The binder covers an exposed β-strand on a DUF4176 domain-containing protein from Listeria grayi, along with a neighbouring acidic patch, a lysine-bearing loop and a short helix. It is a nanobody of 121 residues. Target and binder are modelled together, so every structure and binding outcome here is a prediction rather than a measurement.

Target sequence: MLTKDALPIGSIVYLKKSLKKIMITGRLIIDSEKEEQVVFDYSGCEYPKGVVDETILAFNQEDITDVRYRGYSDDDEEELIKRMMEWQEEELGLKQQEEASELEL

Starting nanobody: EVQLVESGGGTVQPGGSLRLSCEVSGTTDNIKSVGWDRQAPGKQRELVATIYSKGRLTYADSVKGRFAISRDKDKNTVYLEMNNLKPEDTAVYYCDVRQPLSGTGIMMFSWGQGTQVTVSS

Computed backbone of the complex, before any changes:
Amino acid sequence: MLTKDALPIGSIVYLKKSLKKIMITGRLIIDSEKEEQVVFDYSGCEYPKGVVDETILAFNQEDITDVRYRGYSDDDEEELIKRMMEWQEEELGLKQQEEASELEL
Amino acid sequence: EVQLVESGGGTVQPGGSLRLSCEVSGTTDNIKSVGWDRQAPGKQRELVATIYSKGRLTYADSVKGRFAISRDKDKNTVYLEMNNLKPEDTAVYYCDVRQPLSGTGIMMFSWGQGTQVTVSS
Repeated sequence: MLTKDALPIGSIVYLKKSLKKIMITGRLIIDSEKEEQVVFDYSGCEYPKGVVDETILAFNQEDITDVRYRGYSDDDEEELIKRMMEWQEEELGLKQQEEASELEL
Repeated sequence: EVQLVESGGGTVQPGGSLRLSCEVSGTTDNIKSVGWDRQAPGKQRELVATIYSKGRLTYADSVKGRFAISRDKDKNTVYLEMNNLKPEDTAVYYCDVRQPLSGTGIMMFSWGQGTQVTVSS
């Protein structure tokens, strides 16, 4: 889950099982399938190549092994992170309500 | 890494049919799914259909009953049969692949350059 220390877009990281630098391109990535919603903390592409080869990685905080550069951050970034964290808290509450309803059946 | 080549797009009249093909090459082990997305001008990209490595199929509600996804294991190719096409199906159609990286929570998403489908009266 994202925290107040979430990496800004443009941050450069290394991931598990890779020696390539990855640039953060997005946060709070939702991959919806049939009856399952999968949420990733980050998306990224190969640095410095970018999204030119039509490949994106989705990953979480625990997949990051090193942070080489933290991207630009200002008040707009801080506000966006706050809203994303609020969304995560709301989503967790909805999951708990759904699980309670399923148990009644 | 995988390379994805889409083909089979074109222009058809409403009610017509097309079959899209996606040839998958490169490092193809550990593929979770192959599917189709589409993006119409001015709209968000949307999932259309997916075939999972274990055989499960999924479809967007807007195409259920009209589109069928399938795989030819011998040719390493995935098809999208599109029937009863409507003007709202006009879009660029992209083949996509999901590959998990073993021993991690990382997912790799790859897609091709796309093929144009135009349905016009």

Numbering runs sequentially along each chain, without an antibody numbering scheme, and mutations are always in the binder.

At the start, the binder's CDR3 and the following framework pair with the target strand: Met107, Phe109 and Trp111 make backbone hydrogen bonds to target Ala58, Ile56 and Glu54, respectively. This starting design is the first running best.

## Variant 1

With Arg56Gly in CDR2 and Ile106Leu in CDR3, predicted binding is much weaker. Arg56 forms a salt bridge with target Glu33, while Ile106 nestles against target Leu15, Leu57 and Asp63. The variant cannot be placed reliably. Leucine is just as hydrophobic but branches differently, so it may fit less well, though the mutations cannot be separated.

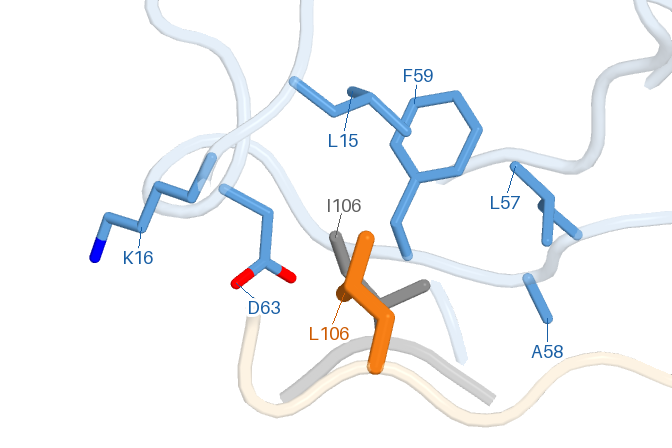
Ile106Leu is overlaid on the earlier pose near target Leu15, Leu57 and Asp63, with the old side chain gray, the new orange and target residues blue. These views use one predicted model apiece and draw its polar contacts as dashes; some don't hold up in repeat predictions, and the text doesn't count them.

## Variant 2

Lys32Leu in CDR1 and Tyr52Gly in CDR2 leave predicted binding essentially unchanged. Lys32's salt bridge and Tyr52's glancing contact with target Glu33 both disappear, while binder Gln113 gains a hydrogen bond to target Glu54. The lost contacts may be minor, or the gain may offset them. Neither mutation is kept.

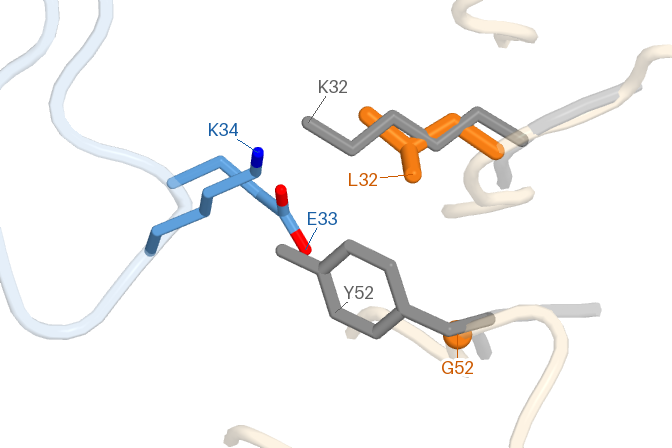
Lys32Leu and Tyr52Gly are shown beside target Glu33 and Lys34.

## Variant 3

Tyr52Ser and Arg56Leu, combined with Arg98Asn and Gly103Tyr in CDR3, make the modelled interface deteriorate sharply. No dependable pose emerges. Neutral replacements cannot reproduce the salt bridges from Arg56 to target Glu33 and Arg98 to target Asp31, a plausible cost. Tyrosine also adds bulk where Gly103 skims target Lys17.

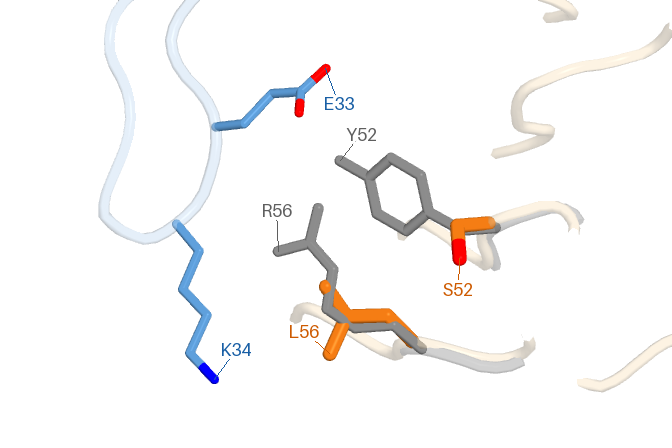
Arg56Leu and Tyr52Ser are overlaid on the earlier pose by target Glu33 and Lys34.

## Variant 4

Predicted binding is weaker with Thr58Ser in CDR2 and Leu101Pro in CDR3. Thr58 rests against target Lys34, and Leu101 brushes target Lys16 and Lys17. Serine lacks threonine's methyl group and proline constrains the backbone; either could matter, but the new pose is too uncertain to tell.

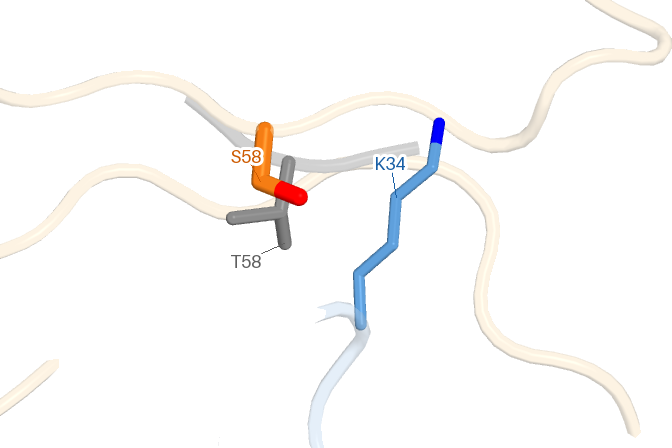
Thr58Ser is shown next to target Lys34.

## Variant 5

After Arg98Tyr and Ser110Gly, both in CDR3, the modelled interface deteriorates greatly. The nanobody finds no convincing placement. Tyrosine lacks the charge that pairs with target Asp31, and glycine lacks the hydroxyl available to bond with target Thr55. Glycine also tends to destabilize strands.

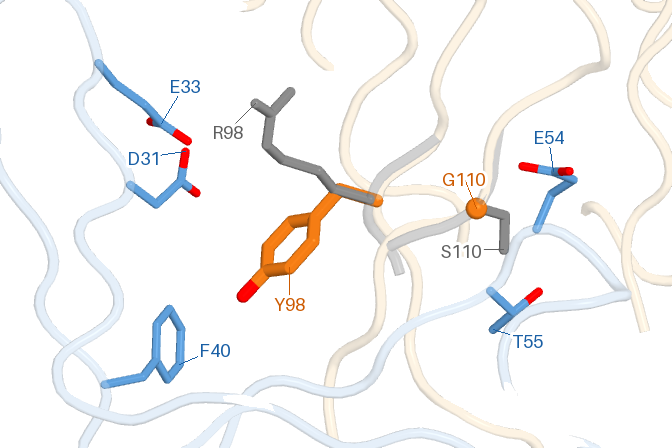
Arg98Tyr and Ser110Gly are overlaid on the earlier pose near target Asp31 and Thr55.

## Variant 6

Arg56Asn, Gly103Arg, Gly105Asp and Ser110Thr together give weaker predicted binding. Neither Asn56 nor Arg103 holds a contact. Gly105's backbone hydrogen bond to target Asp63 is lost, with Asp105 instead grazing target Phe40 and Ala58, perhaps repelled by the like charge of Asp63. Thr110 loses the hydrogen bond to target Thr55.

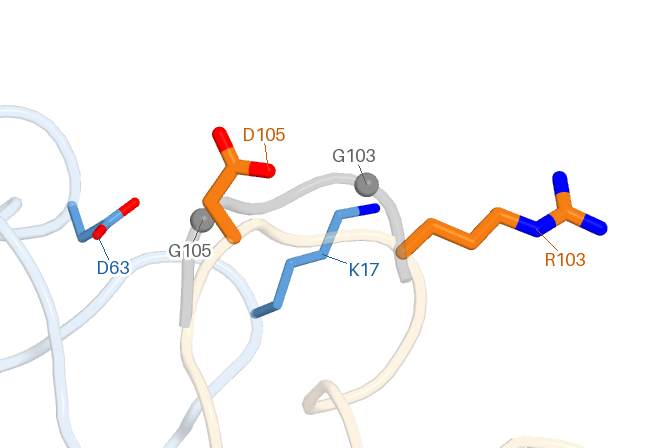
Gly105Asp and Gly103Arg appear with target Lys17 and Asp63.

## Variant 7

CDR3 takes Arg98Pro, Thr104Arg, Gly105Phe and Ile106Leu, and predicted binding becomes far weaker. With no trustworthy pose, the causes remain guesses. Proline cannot form the salt bridge to target Asp31, arginine brings positive charge where Thr104 meets target Lys17, and phenylalanine may crowd target Asp63.

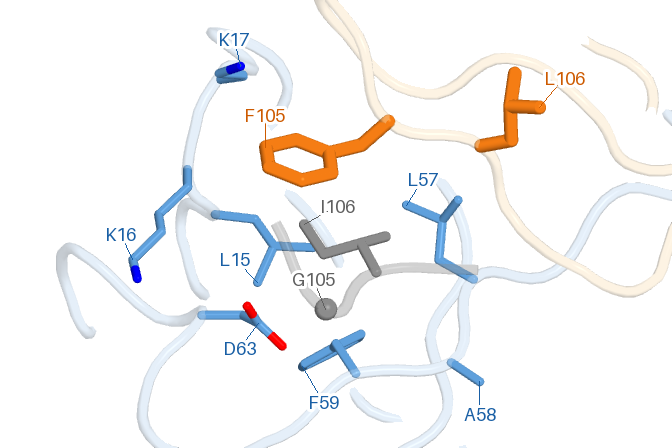
Gly105Phe and Ile106Leu are overlaid on the earlier pose near target Leu15, Leu57 and Asp63.

## Variant 8

The modelled interface holds about level with Tyr52Arg and Arg56Ile. Arg52 only skims target Glu33, as tyrosine does, and the salt bridges to that glutamate from binder positions 56 and 32 both vanish. They seem dispensable, which shifts suspicion in variant 1 toward Ile106Leu. The starting design remains the running best.

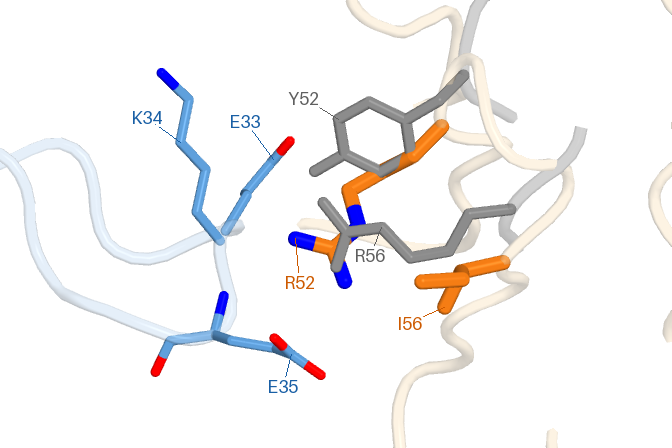
Tyr52Arg and Arg56Ile are shown facing target Glu33, Lys34 and Glu35.

## Variant 9

For Gly105Tyr with Ile106Arg, predicted binding is far weaker. The model settles on no clear arrangement. A large ring replaces the glycine bonded to target Asp63, and a charged chain replaces the isoleucine against target Leu15 and Leu57. Crowding and burial of charge are both plausible costs.

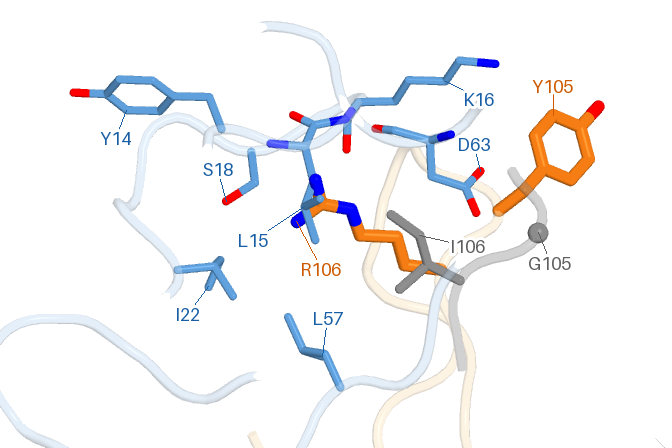
Ile106Arg and Gly105Tyr are overlaid on the earlier pose near target Leu15, Leu57 and Asp63.

## Variant 10

With Phe109Tyr and Ser110Arg in CDR3, predicted binding is stronger. Tyr109 retains phenylalanine's backbone pairing and its contacts with target Asp31 and Ala58, adding a hydrogen bond to Asp31 and packing against target Ile56. Arg110 preserves the hydrogen bond to target Thr55. Tyrosine's hydroxyl suits a neighbouring carboxylate, although either mutation could contribute. Both enter the running best.

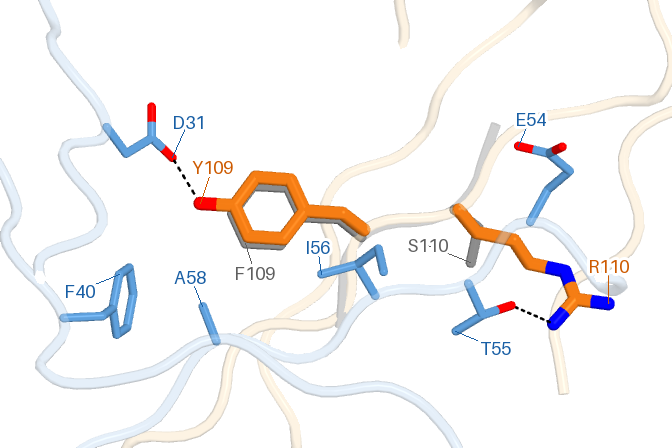
Phe109Tyr and Ser110Arg are shown with target Asp31, Thr55, Ile56 and Ala58.

## Variant 11

Arg98Tyr paired with Gly105Ile makes the modelled interface deteriorate severely. The pose is unresolved. The charge facing target Asp31 is gone, and a hydrophobic side chain now occupies the position that bonds to target Asp63; both changes seem poorly suited to acidic neighbours.

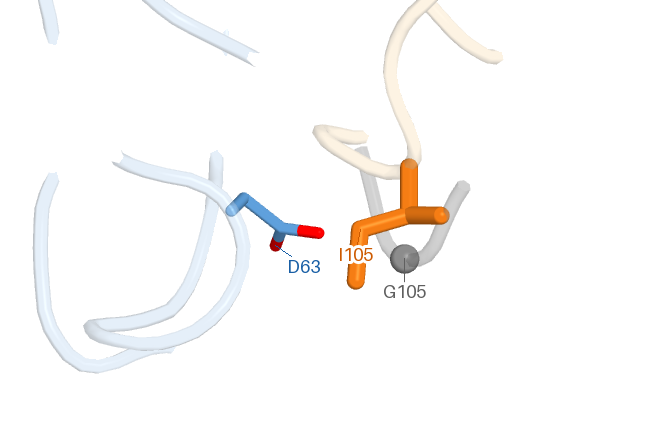
Gly105Ile is overlaid on the earlier pose beside target Asp63.

## Variant 12

Thr104Tyr and the reversion Tyr109Phe yield much weaker predicted binding. Phe109 keeps its packing and backbone pairing but cannot hydrogen-bond to target Asp31. Tyr104 spreads across target Lys16 as well as Lys17, while binder Gly105 loses its bond to target Asp63. A new salt bridge from binder Lys32 to target Asp31 apparently cannot compensate.

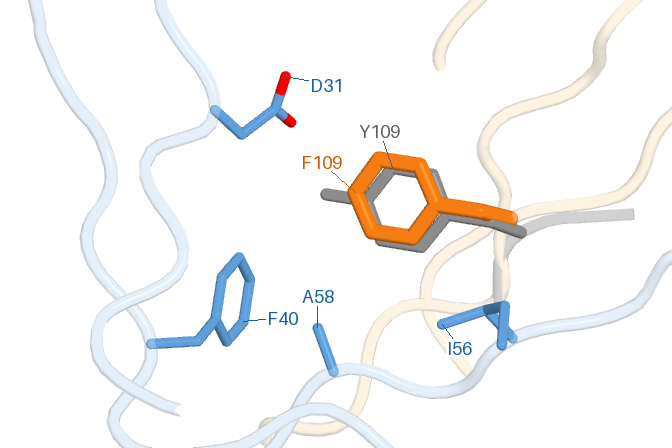
Tyr109Phe is shown among target Asp31, Phe40, Ile56 and Ala58.

## Variant 13

The modelled interface deteriorates with Lys32His and Arg110Leu. Lys32 only brushes target Glu33 in the running best, so histidine's loss of contact probably costs little. The likelier cause is Leu110, whose nonpolar side chain merely grazes target Glu54 and Thr55, without arginine's hydrogen bond.

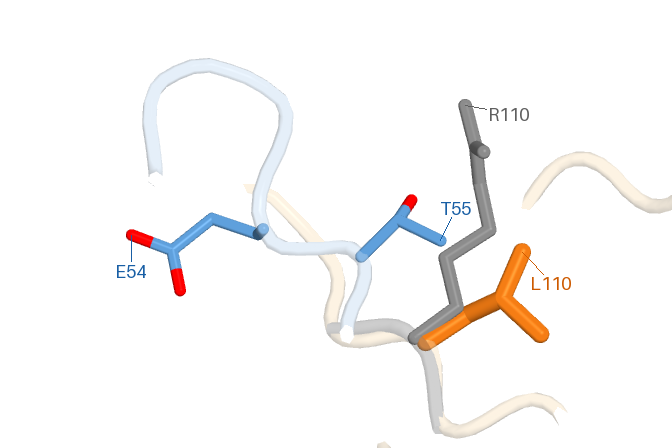
Arg110Leu is shown beside target Glu54 and Thr55.

## Variant 14

Combining Lys32Leu, Thr104Ile, Ile106Val and Tyr109Phe leaves predicted binding far weaker. No reliable placement results. Valine offers less surface to target Leu15 and Leu57, phenylalanine lacks the hydroxyl for target Asp31, and Ile104 removes a polar group near target Lys17. Their individual shares are unknown.

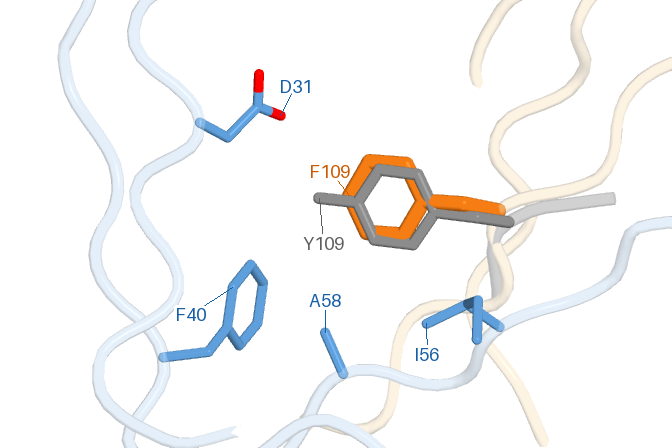
Tyr109Phe appears with target Asp31, Phe40, Ile56 and Ala58.

## Variant 15

Tyr52Trp and Arg56Lys in CDR2 make the modelled interface improve. Tyr52 by now lies against target Glu33, and tryptophan does likewise. Lys56 gives up the salt bridge to that glutamate, and binder Tyr109 loses its packing against target Ile56. The broader ring may help, but these contacts do not explain the gain. Both mutations carry forward.

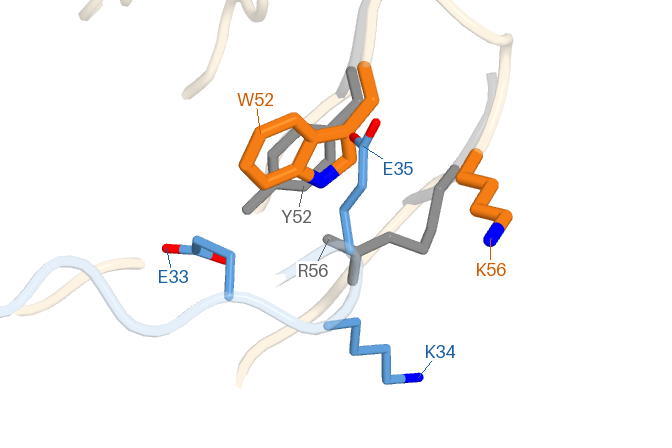
Arg56Lys and Tyr52Trp are shown near target Glu33, Lys34 and Glu35.

## Variant 16

Predicted binding is stronger with Leu57Ile in CDR2 plus Pro100Lys, Leu101Ile and Gly105Thr in CDR3. Thr105 keeps the backbone bond to target Asp63, adds hydrogen bonds to target Asn60 and Asp63, and touches target Glu62. A small, neutral hydroxyl-bearing side chain seems suited to this polar spot, though no variant tests it alone.

Ile101 takes over from Thr104 against target Lys17, and Tyr109 trades packing against target Ala58 for Ile56. Binder positions 57 and 100 make no lasting contact before or after. All four mutations join the running best.

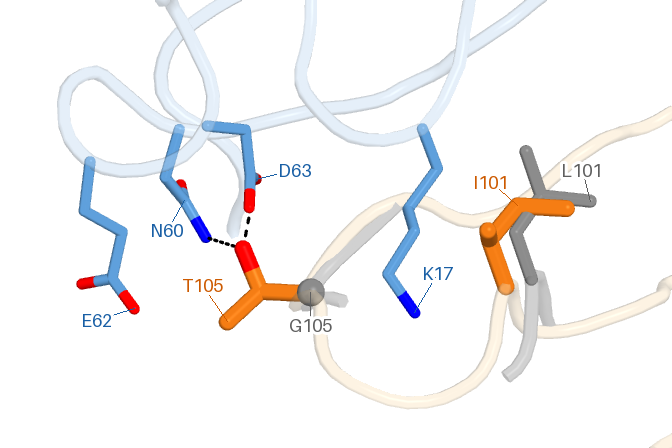
Gly105Thr and Leu101Ile are shown with target Lys17, Asn60, Glu62 and Asp63.

## Variant 17

With Ser102Gly and Thr104Pro in CDR3, the modelled interface deteriorates. Position 102 loses its backbone bond to target Lys17, and position 104 leaves target Lys16, where threonine now rests. Ile101 also leaves Lys17, while Thr105 loses its bond to target Asn60 and its backbone bond to target Asp63. Glycine's flexibility and proline's rigidity probably reshape the loop.

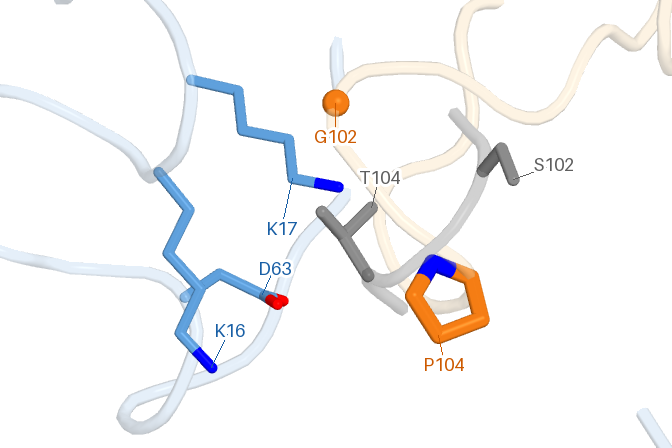
Thr104Pro and Ser102Gly appear near target Lys16, Lys17 and Asp63.

## Variant 18

Tyr109Lys and Arg110Lys result in weaker predicted binding. The pose shifts. Lys109 retains backbone pairing with target Ile56 but loses the ring's packing and the bond to target Asp31, while Lys110 loses the bond to target Thr55. Positive charge alone seems insufficient here.

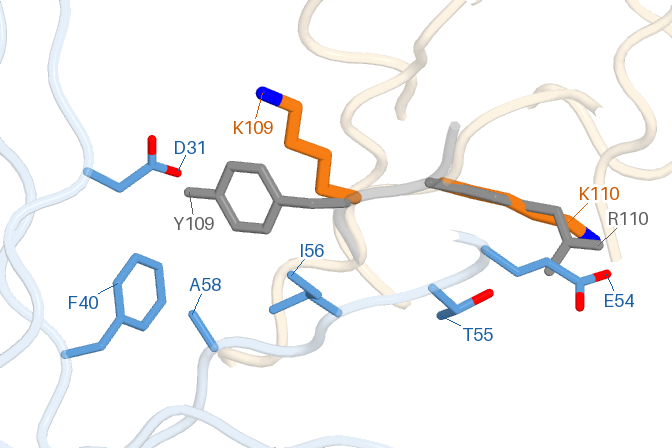
Tyr109Lys and Arg110Lys are shown with target Asp31, Thr55 and Ile56.

## Variant 19

Under Trp52Tyr, Thr104Val, Met108Gln and Tyr109Asn, the modelled interface deteriorates markedly. The pose is uncertain. Glutamine puts a polar group where Met108 covers target Thr55 and Leu57, and asparagine removes the ring against target Ile56, both plausible costs. The side chains meeting target Glu33 and Lys16 change too, so no single cause emerges.

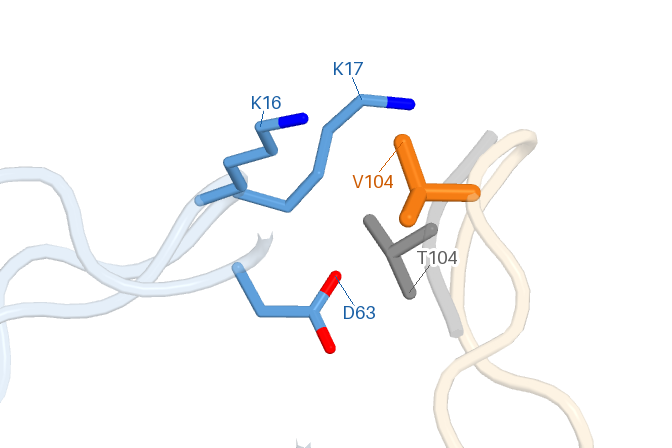
Thr104Val is overlaid on the earlier pose near target Lys16, Lys17 and Asp63.

## The resulting design

Variant 16 is the overall best, with a confidently modelled interface and far stronger predicted binding than the start. It carries Tyr52Trp, Arg56Lys, Leu57Ile, Pro100Lys, Leu101Ile, Gly105Thr, Phe109Tyr and Ser110Arg.

Final nanobody: EVQLVESGGGTVQPGGSLRLSCEVSGTTDNIKSVGWDRQAPGKQRELVATIWSKGKITYADSVKGRFAISRDKDKNTVYLEMNNLKPEDTAVYYCDVRQKISGTTIMMYRWGQGTQVTVSS

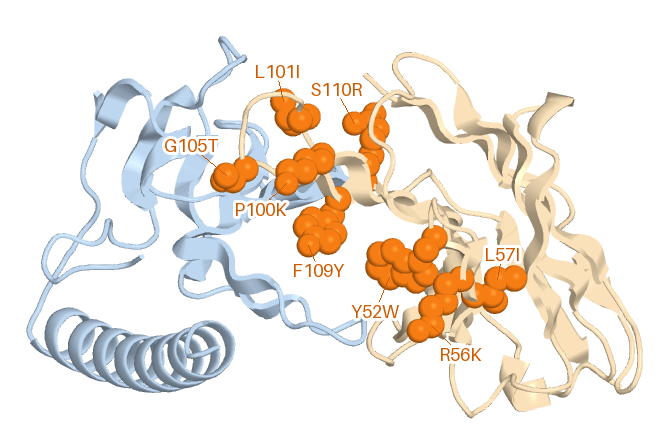
The whole final complex shows the target in pale blue, the binder in pale orange and side chains changed from the start as orange spheres.

## What this target wants

The predictions favor a binder whose positions 107 to 111 pair with the target strand. Met107 covers target Phe40, Met108 covers target Leu57, and Trp111 lies against target Glu54 and Ile56. Position 109 appears to want tyrosine, with a ring for target Ile56 and a hydroxyl for target Asp31, and position 110 a side chain that hydrogen-bonds to target Thr55.

They also favor Arg98, which bridges to target Asp31 and Glu33 in the final model, and hydrophobic Ile106 against target Leu15, Phe59 and Asp63. Every variant replacing either fares far worse, though always with other mutations. Small, polar Thr105 suits target Asn60 and Asp63, while Ile101, Ser102 and Thr104 hold the target's lysine loop.

Binder positions 32, 52 and 56 look more forgiving; the final model has Trp52 against target Glu33 and Lys34, and Lys56 paired with target Glu35. The predictions argue against bulky or acidic side chains at 105, removing the charge at 98 or the tyrosine at 109, and substitutions that disturb the loop around 102 to 104.